Designing a minibinder against OmpA from Salinisphaera

How does a small protein grip a surface made of an exposed loop and the side of a helix? The loop offers polar groups that must trade water for new partners, while the helix mixes leucines and small alanines with an arginine and an asparagine. This is the problem posed by our site on the cell envelope biogenesis protein OmpA from Salinisphaera.

Target sequence: MIKQLCVALALVSATAVVQAQTQNQDSSTSEANAPRARVSGTAPTNQVVVTGVVPNENTKAVVLKRLRAIYGDDRVIDEVTIGDVVAPPNWETYLDRMLVSDLSNVSRGKLVIKGNDAQISGDVVNEAQRQDIVSKMATQLNPSYSIENNLAIGASEQKILDDALANRTIEFESGSATLTPKGLQIVDEMAGPIRKLENKRVEIIGHTDNSGSRLANLALSANRAEAVKAALVDKGIPAKSLITLGAGSQRPIASNDTAAGRARNRRIEFRIRNADNNDDAE

Starting binder: SDETIEERRRRIREAIFSGDPDDLDYIDLNDEDDREDLDEVLAPENLSEEEFKILIKLYEKIKDSDKMLAQILKFAAIEYLEYKKLN

This is the structural model for those sequences.
């Protein structure tokens, strides 16, 4: 899990409205794609970079001291300058309050503070953490401050499901939604990892190959997803945390022209779903 | 193979659109030909609004007793609604 943070502090200049930072550096022109993701020669991950212009040394010291207390001295990169900018009253006190230790739980985080307005983005592991971080940031702020919560549930939770399944096939009896003993064992093993996803909804998606009737494949895939849900509920997973979908043959991951490809398409998929949207799947 | 495609589709259509769950016994979901012709009978361009209403009522009657066929009727009704939105 990459626990880096970018903190950008921005205030309106007292001297110029038209003066803008228009220079974007060209680090993106680097060919750093997947092979470069091995990262041996790239900048260290885990760095906390603090940028911006603040009105005085005291404001700068408060921010850096707080971030160093959270992340350690060797991780905090100081790119803060002193300039002729106008800050809200007691801004350094409120900056200190907003820099909560829970920020260390955000992956690839970015915190932008423009006067009284903050935006936090990045990835967290679940919805409870997404809400808790912003709630703690807002504690002891006055009403003129606002915090926009742009945190998202990160791929780390999807990786938990993917690793637990380990590309195995949940097996059913031929043409049936009845789990074999081997298929049931895999579903039982999924219960523990799913239980760790507090306040999440997990979508269980059934898939077929392209053989046979379209409507029958939709129905079979839906009934197979329901059988998996029922087995998980029997292991103590709350039914409300599980959503089922039958995709039939509509979402292939391999060629249907080969037996191996068709076998790969006959699968159960587990997907993390945000809790704030759809109600019950039916 | 005495039953023609036309006869099979008529049998399937009558079984569904009678609205009587007992008539669904005339549909054999283990028969590949019945499954294929069921796709055609329930294609959204082949359904009237009255037939769509029959599908919904039939689904409600069988959703707990014949889960496979109930799901087929449900997906057919969903496809009809999507078809009507585009036309």
């Amino acid at each position: 899990m990459i626990k880096q943070l970018c903190v950008a502090l921005a205030l309106v200049s007292a001297t110029a409205v038209v003066q803008a930072q228009t220079q974007n550096q060209d680090s993106s022109t680097s060919e750093a794609n997947a092979p470069r993701a091995r990262v041996s020669g790239t900048a260290p991950t885990n760095q906390v970079v603090v940028t911006g212009v603040v009105p005085n040394e005291n404001t700068k010291a408060v921010v850096l001291k707080r971030l160093r207390a959270i992340y350690g001295d060797d991780r905090v990169i100081d790119e803060v300058t002193i300039g002729d900018v106008v800050a809200p009253p007691n801004w350094e006190t409120y900056l200190d309050r907003m820099l909560v230790s829970d920020l260390s739980n955000v992956s690839r985080g970015k915190l932008v503070i423009k006067g009284n307005d903050a935006q936090i983005s990045g990835d967290v592991v679940n919805e409870a953490q997404r809400q808790d971080i912003v709630s703690k940031m807002a504690t002891q702020l006055n009403p003129s401050y606002s915090i926009e919560n742009n945190l998202a549930i990160g791929a780390s939770e999807q990786k938990i499901l993917d690793d637990a399944l380990a590309n195995r096939t949940i097996e059913f009896e031929s043409g049936s939604a009845t789990l074999t003993p081997k298929g049931l064992q895999i579903v039982d093993e999924m219960a523990g990892p799913i239980r760790k996803l507090e306040n999440k909804r997990v979508e269980i998606i059934g898939h077929t190959d392209n053989s046979g009737s379209r409507l029958a494949n939709l129905a079979l895939s839906a009934n197979r997803a329901e059988a998996v849900k029922a087995a998980l509920v029997d292991k103590g997973i709350p039914a409300k945390s599980l959503i089922t979908l039958g995709a039939g043959s509509q979402r292939p991951i391999a060629s249907n022209d080969t037996a191996a490809g068709r076998a790969r398409n006959r699968r159960i998929e587990f997907r993390i779903r945000n809790a704030d949207n759809n109600d019950d799947a039916e | 193979s005495d039953e023609t495609i036309e006869e099979r589709r008529r049998r399937i259509r009558e079984a569904i659109f009678s609205g009587d769950p007992d008539d669904l016994d005339y549909i054999d979901l283990n028969d590949e030909d019945d499954r294929e012709d069921l796709d055609e009978v329930l294609a959204p361009e082949n359904l009237s609004e009255e037939e769509f209403k029959i599908l919904i009522k039939l689904y409600e009657k069988i959703k707990d007793s014949d889960k496979m066929l109930a799901q087929i009727l449900k997906f057919a009704a969903i496809e009809y609604l999507e078809y009507k939105k585009l036309n």

All structures and binding outcomes here are computed predictions, not measurements.

The target's loop runs from S211 to S213, and its helical stretch from R214 to N223. Binder helix 3 meets the loop and the start of that helix through R35, D39 and L42. Binder helix 5 lies along the target helix through M68, Q71, I72, F75 and E79. Every mutation is made in the binder, and each variant is built on and compared with the current lead, initially the starting design.

Variant 1. Given K67Y and Q71H, both in helix 5, the model expects diminished binding. Y67, like the lysine, only grazes target N223. H71 keeps the glutamine's contact with target A219, adds A222 and hydrogen-bonds to N223. These added contacts do not explain the decline, and the pair is dropped.

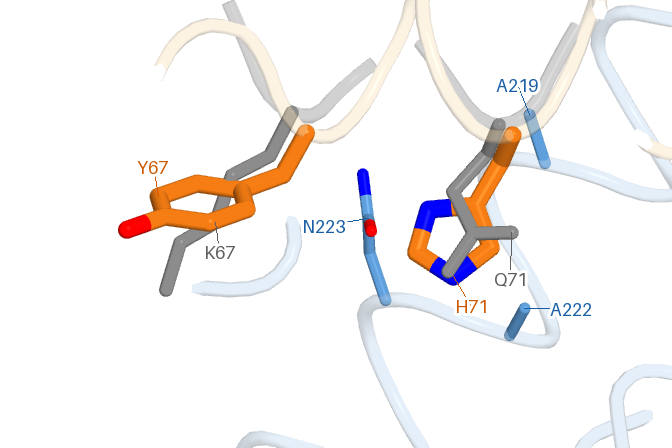
K67Y and Q71H beside target A219, A222 and N223, with old side chains gray, new ones orange and target residues blue. In every panel, a dashed line is a polar contact in that particular model; the text counts only contacts that most of the models share.

Variant 2. A change is made to helix 3: L38F. The predicted outcome for binding is a decline. The leucine hardly reaches target L215, whereas the ring rests against it. However, the backbone of binder R35 loses its hydrogen bond to target S213, suggesting that the extra bulk shifts the helix against the loop. L38 stays.

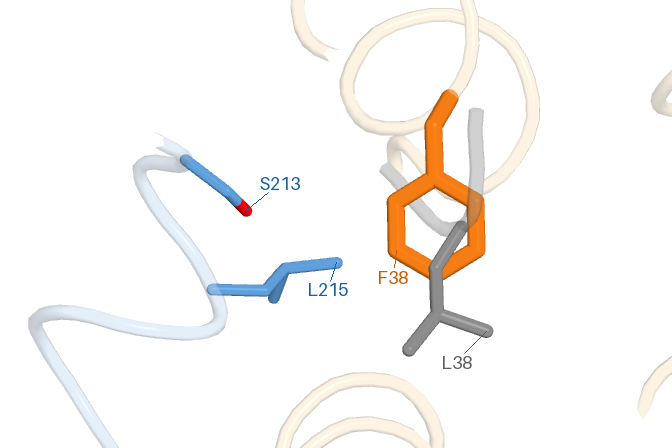
L38F with target S213 and L215.

Variant 3. Predicted effect on affinity of R35Y in helix 3 with K67F in helix 5: strongly detrimental. In the lead, R35 bonds through its backbone to target S213, and K67 skims N223. With aromatic rings replacing both flexible, charged side chains, the binder cannot be placed reliably, so we cannot tell which mutation matters. Neither is kept.

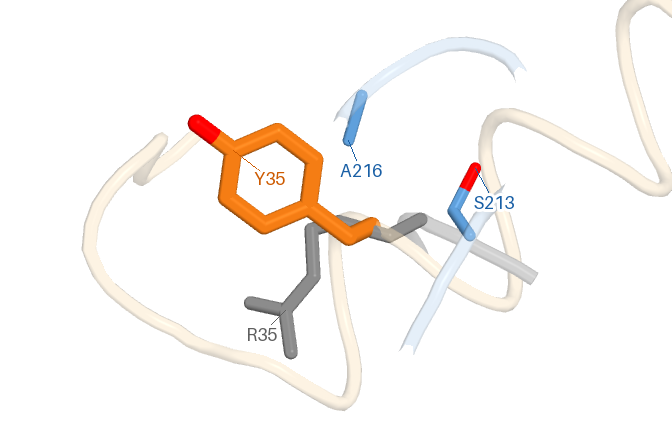
R35Y with target S213 and A216.

Variant 4. Under M68N, in helix 5, modelled affinity goes down. Methionine lies across target A216, A219 and L220, while asparagine only brushes A219, L220 and N223. A short polar amide is probably a poor cover for this nonpolar patch, and M68 stays.

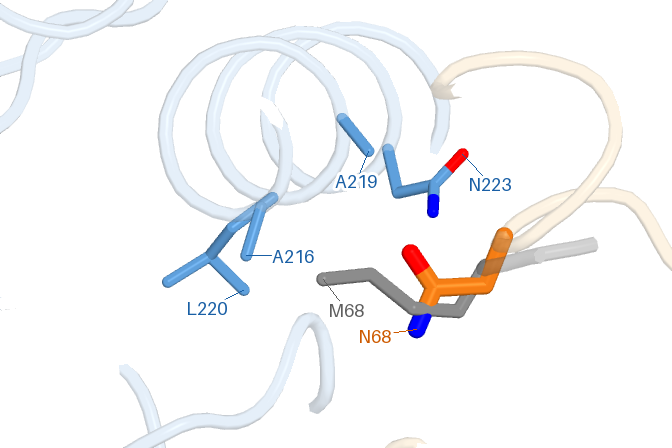
M68N with target A216, A219, L220 and N223.

Variant 5. If I72Y and A76V are tested together in helix 5, the design is predicted to fall far behind the current lead. I72 nestles against target L215 and A216, and A76 just reaches L215. The variant has no dependable binding arrangement. Enlarging both side chains may crowd L215, and the pair is discarded.

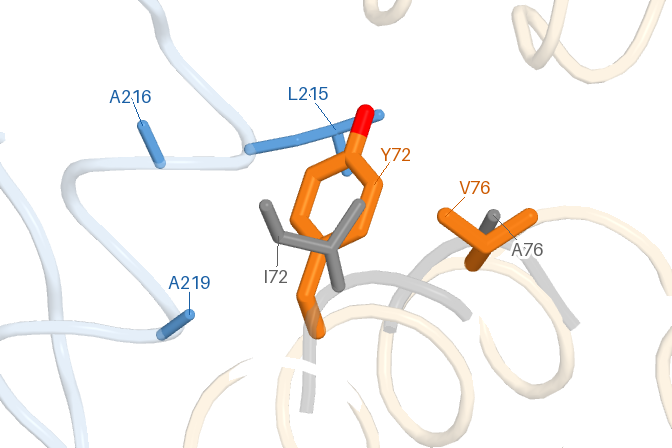
I72Y and A76V laid onto the earlier design's pose, with target L215, A216 and A219.

Variant 6. Given R35Q in helix 3 and E79D in helix 5, the model expects improved binding. Q35 retains the backbone hydrogen bond to target S213, adds a bond to that serine's backbone and leans on A216. D79 preserves the salt bridge to target R214 with a shorter side chain. A neutral amide plausibly suits the loop's edge, though either mutation could be responsible. This becomes the current lead.

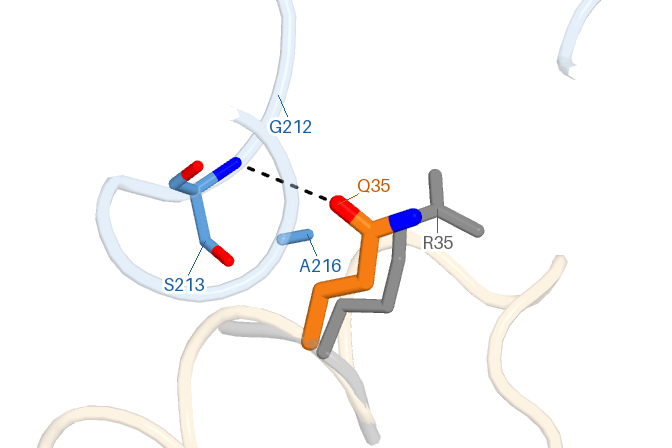
R35Q with target G212, S213 and A216.

Variant 7. Helix 3 receives the mutation E32R. The predicted outcome is an improvement in binding. The glutamate has no lasting target contact, while the arginine lightly touches G212. So faint a contact explains little, but a long hydrogen-bond donor may suit the loop's exposed carbonyls. R32 is carried forward.

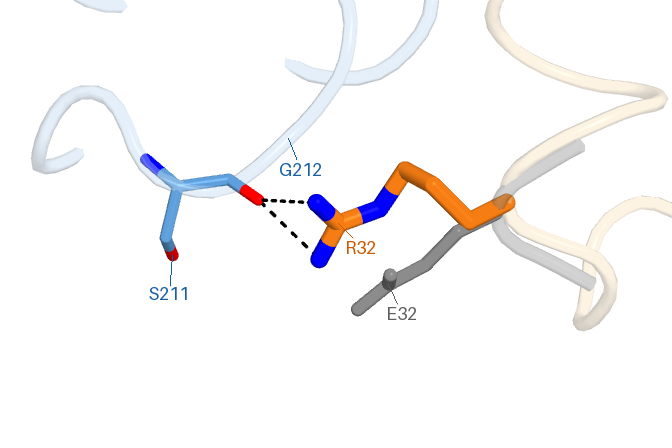
E32R with target S211 and G212.

Variant 8. Expected effect on affinity of E36D with D39S, both in helix 3: strongly detrimental. E36 only skims target S213, but D39 sits against R214 and L215 and hydrogen-bonds to their backbone. The variant yields no trustworthy complex. A carboxylate suits the free NH groups at the start of a helix, so losing D39 is the likelier cause. The lead stands.

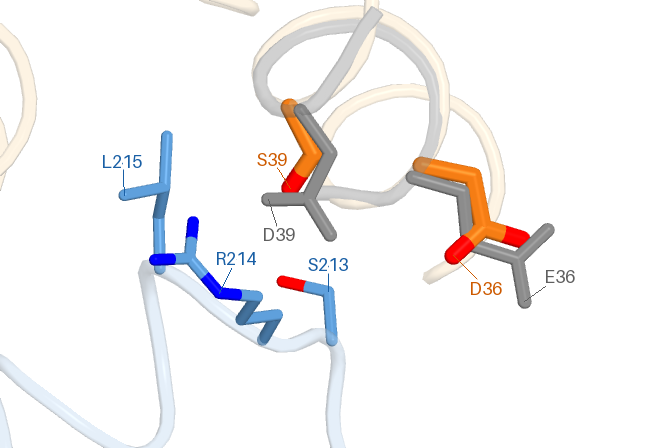
E36D and D39S laid onto the earlier design's pose, with target S213, R214 and L215.

Variant 9. Under Q35H in helix 3 and Q71E in helix 5, predicted affinity goes down sharply. H35 contacts target S213 and A216 but lacks the glutamine's hydrogen bonds. E71 still meets A219 but loses the bond to N223 that Q71 makes in the current lead, and binder D39 slips off L215. Lost polar pairing at either end could account for the fall. Both glutamines stay.

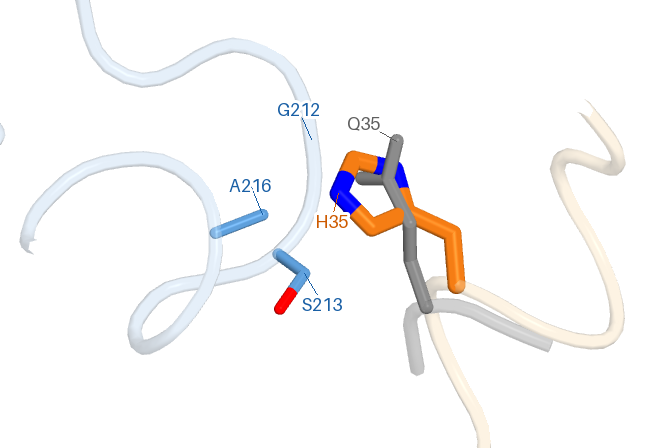
Q35H with target G212, S213 and A216.

Variant 10. If Q35H is combined with M68F in helix 5, the result should rank far behind the current lead in predicted binding. H35 keeps its own backbone bond to target S213 but not the glutamine's bond to the serine's backbone. F68 adds target A216 to the methionine's A219 and L220. Binder D39 gains a bond to S213 but leaves L215, and the backbone of binder K67 loses one to N223. The interface appears to shift, and neither mutation is kept.

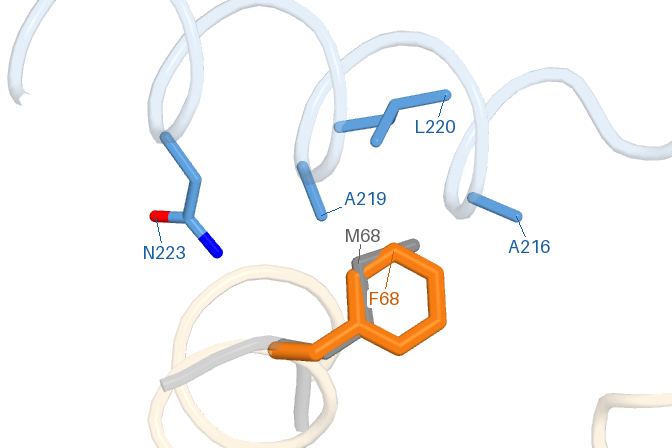
M68F with target A216, A219, L220 and N223.

Variant 11. Given E36A in helix 3 and M68F in helix 5, the model expects diminished binding. Position 36 remains marginal to target S213, and F68 again extends the methionine's coverage to A216. The contacts do not explain the loss, although its smaller size hints that Q35H contributed to the previous one. The lead is unchanged.

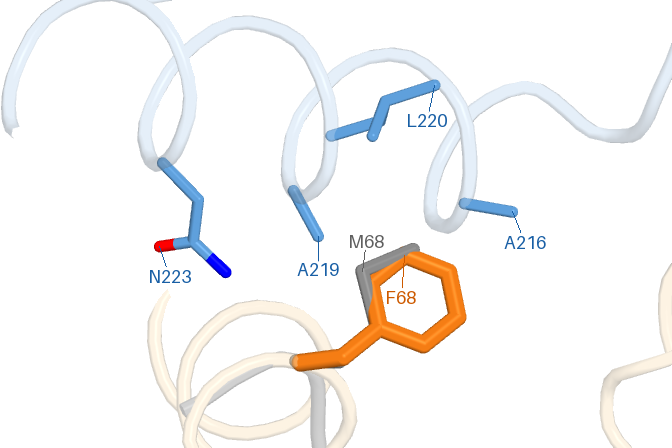
M68F beside target A216, A219, L220 and N223.

Variant 12. Helix 3 is changed by D34N and E36D. The predicted outcome for binding is an improvement. Position 34 makes no stable target contact before or after, and position 36 still only grazes S213. Binder D39, however, gains a hydrogen bond to S213, so the benefit may be indirect. Both mutations enter the current lead. That D36 is tolerated here further implicates D39S in variant 8.

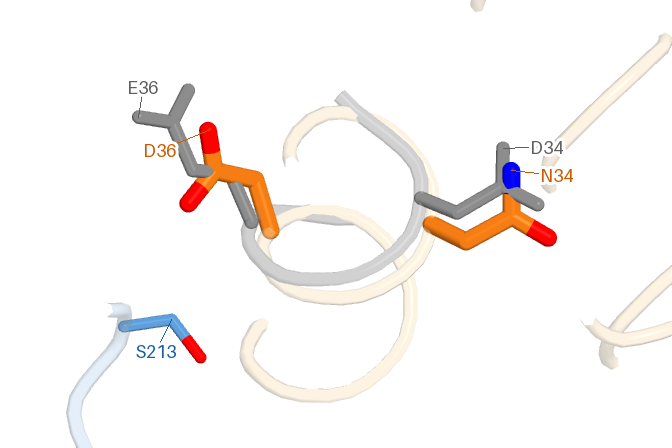
D34N and E36D with target S213.

Variant 13. Predicted effect on affinity of D79S, in helix 5: detrimental. Aspartate forms a salt bridge with target R214, which the short, neutral serine scarcely reaches. Binder M68 picks up contact with A216, but this apparently cannot replace the charge pair. D79 stays.

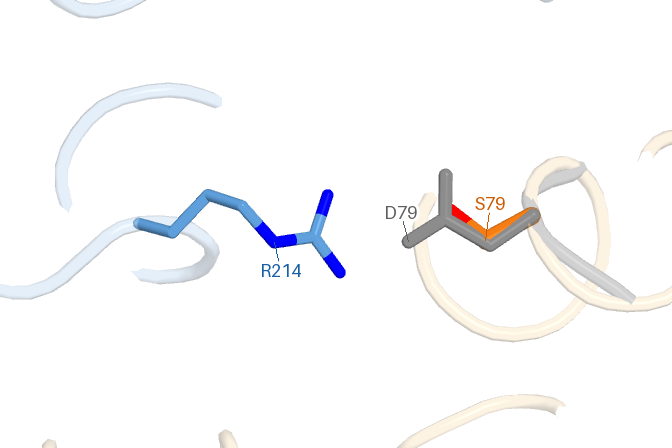
D79S with target R214, the old binder laid onto the new pose.

Variant 14. Under R32N and L38Y, both in helix 3, modelled affinity drops steeply. In the current lead, R32 hydrogen-bonds to the backbone of target S211 and lies against G212; N32 holds neither. Y38 reaches L215 no better than leucine, and binder D39 loses both its S213 bond and its side-chain contact with L215. Lost reach and added bulk may each loosen the hold on the loop. The pair is dropped.

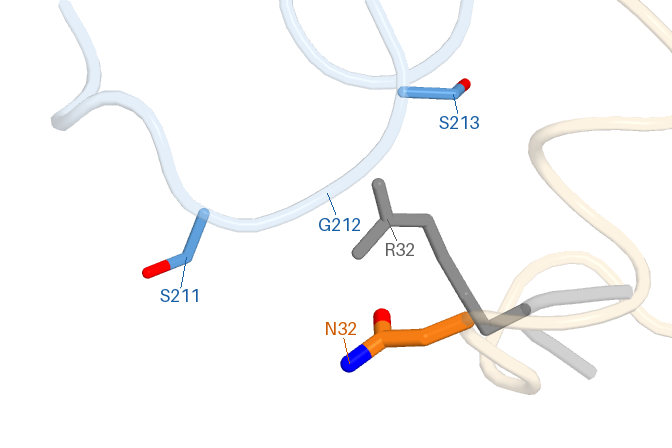
R32N with target S211, G212 and S213.

Variant 15. If D36N in helix 3 is tested with M68R in helix 5, predicted binding comes out far behind the current lead. N36 skims target S213 just as aspartate does. R68 gives up the methionine's snug fit on A219 and L220, merely brushing A219 and N223. A charge over this nonpolar patch is the likelier culprit, though it is not tested alone. Neither mutation is kept.

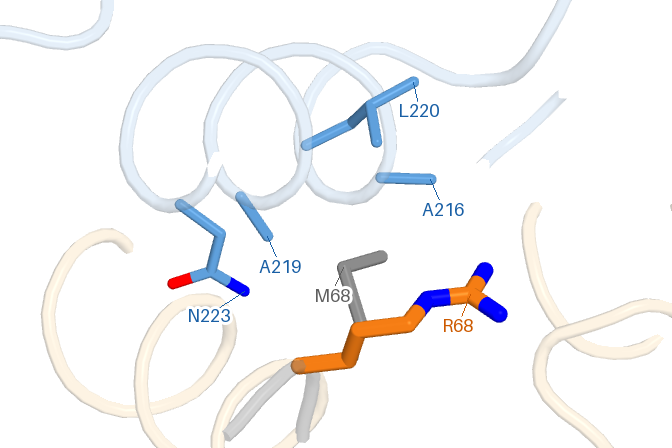
M68R with target A216, A219, L220 and N223.

Variant 16. Given M68F and I72T, both in helix 5, the model expects diminished binding. F68 once more adds target A216 to A219 and L220, and T72 still contacts L215. Threonine offers that leucine less nonpolar surface than isoleucine does, but the contacts do not settle the cause. The lead stands.

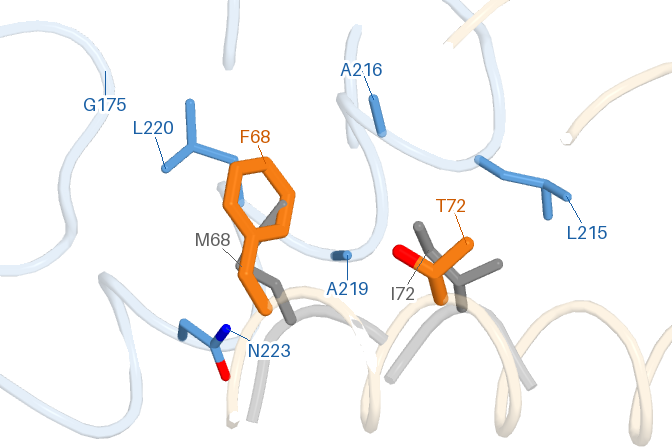
M68F and I72T with target L215, A216, A219 and L220.

The best design overall is variant 12, which carries E32R, D34N, R35Q, E36D and E79D. It is predicted to bind far better than the starting design, with a confidently modelled interface.

Final binder: SDETIEERRRRIREAIFSGDPDDLDYIDLNDRDNQDDLDEVLAPENLSEEEFKILIKLYEKIKDSDKMLAQILKFAAIDYLEYKKLN

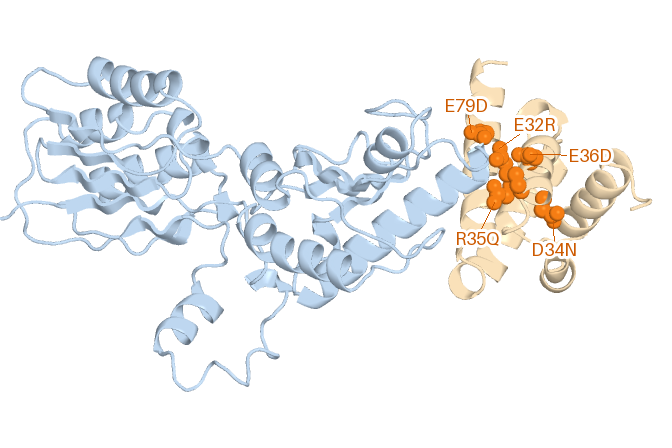
The final complex, with the target pale blue, the binder pale orange and the side chains that differ from the start as orange spheres.

At the target's loop, the predictions favor polar side chains that pair with backbone: a long donor at binder position 32 for S211, glutamine at 35 for S213, and aspartate at 39 for S213 and the backbone of R214 and L215. They also favor an acid at 79 opposite target R214.

Along the target helix, they favor a nonpolar cover: binder L42 and I72 on L215, M68 on A219 and L220, and F75 on L218, A219 and A222, with Q71 bonding to N223. L42 and F75 are never varied, so their roles rest on modelled contacts alone.

The predictions argue against polar or charged residues at binder position 68 and against removing the acids at 39 and 79. Every variant that introduces an aromatic ring at 35, 38, 67, 68, 71 or 72 also fares worse, although only L38F is tested alone. On this surface, added contact is no guarantee of better predicted binding.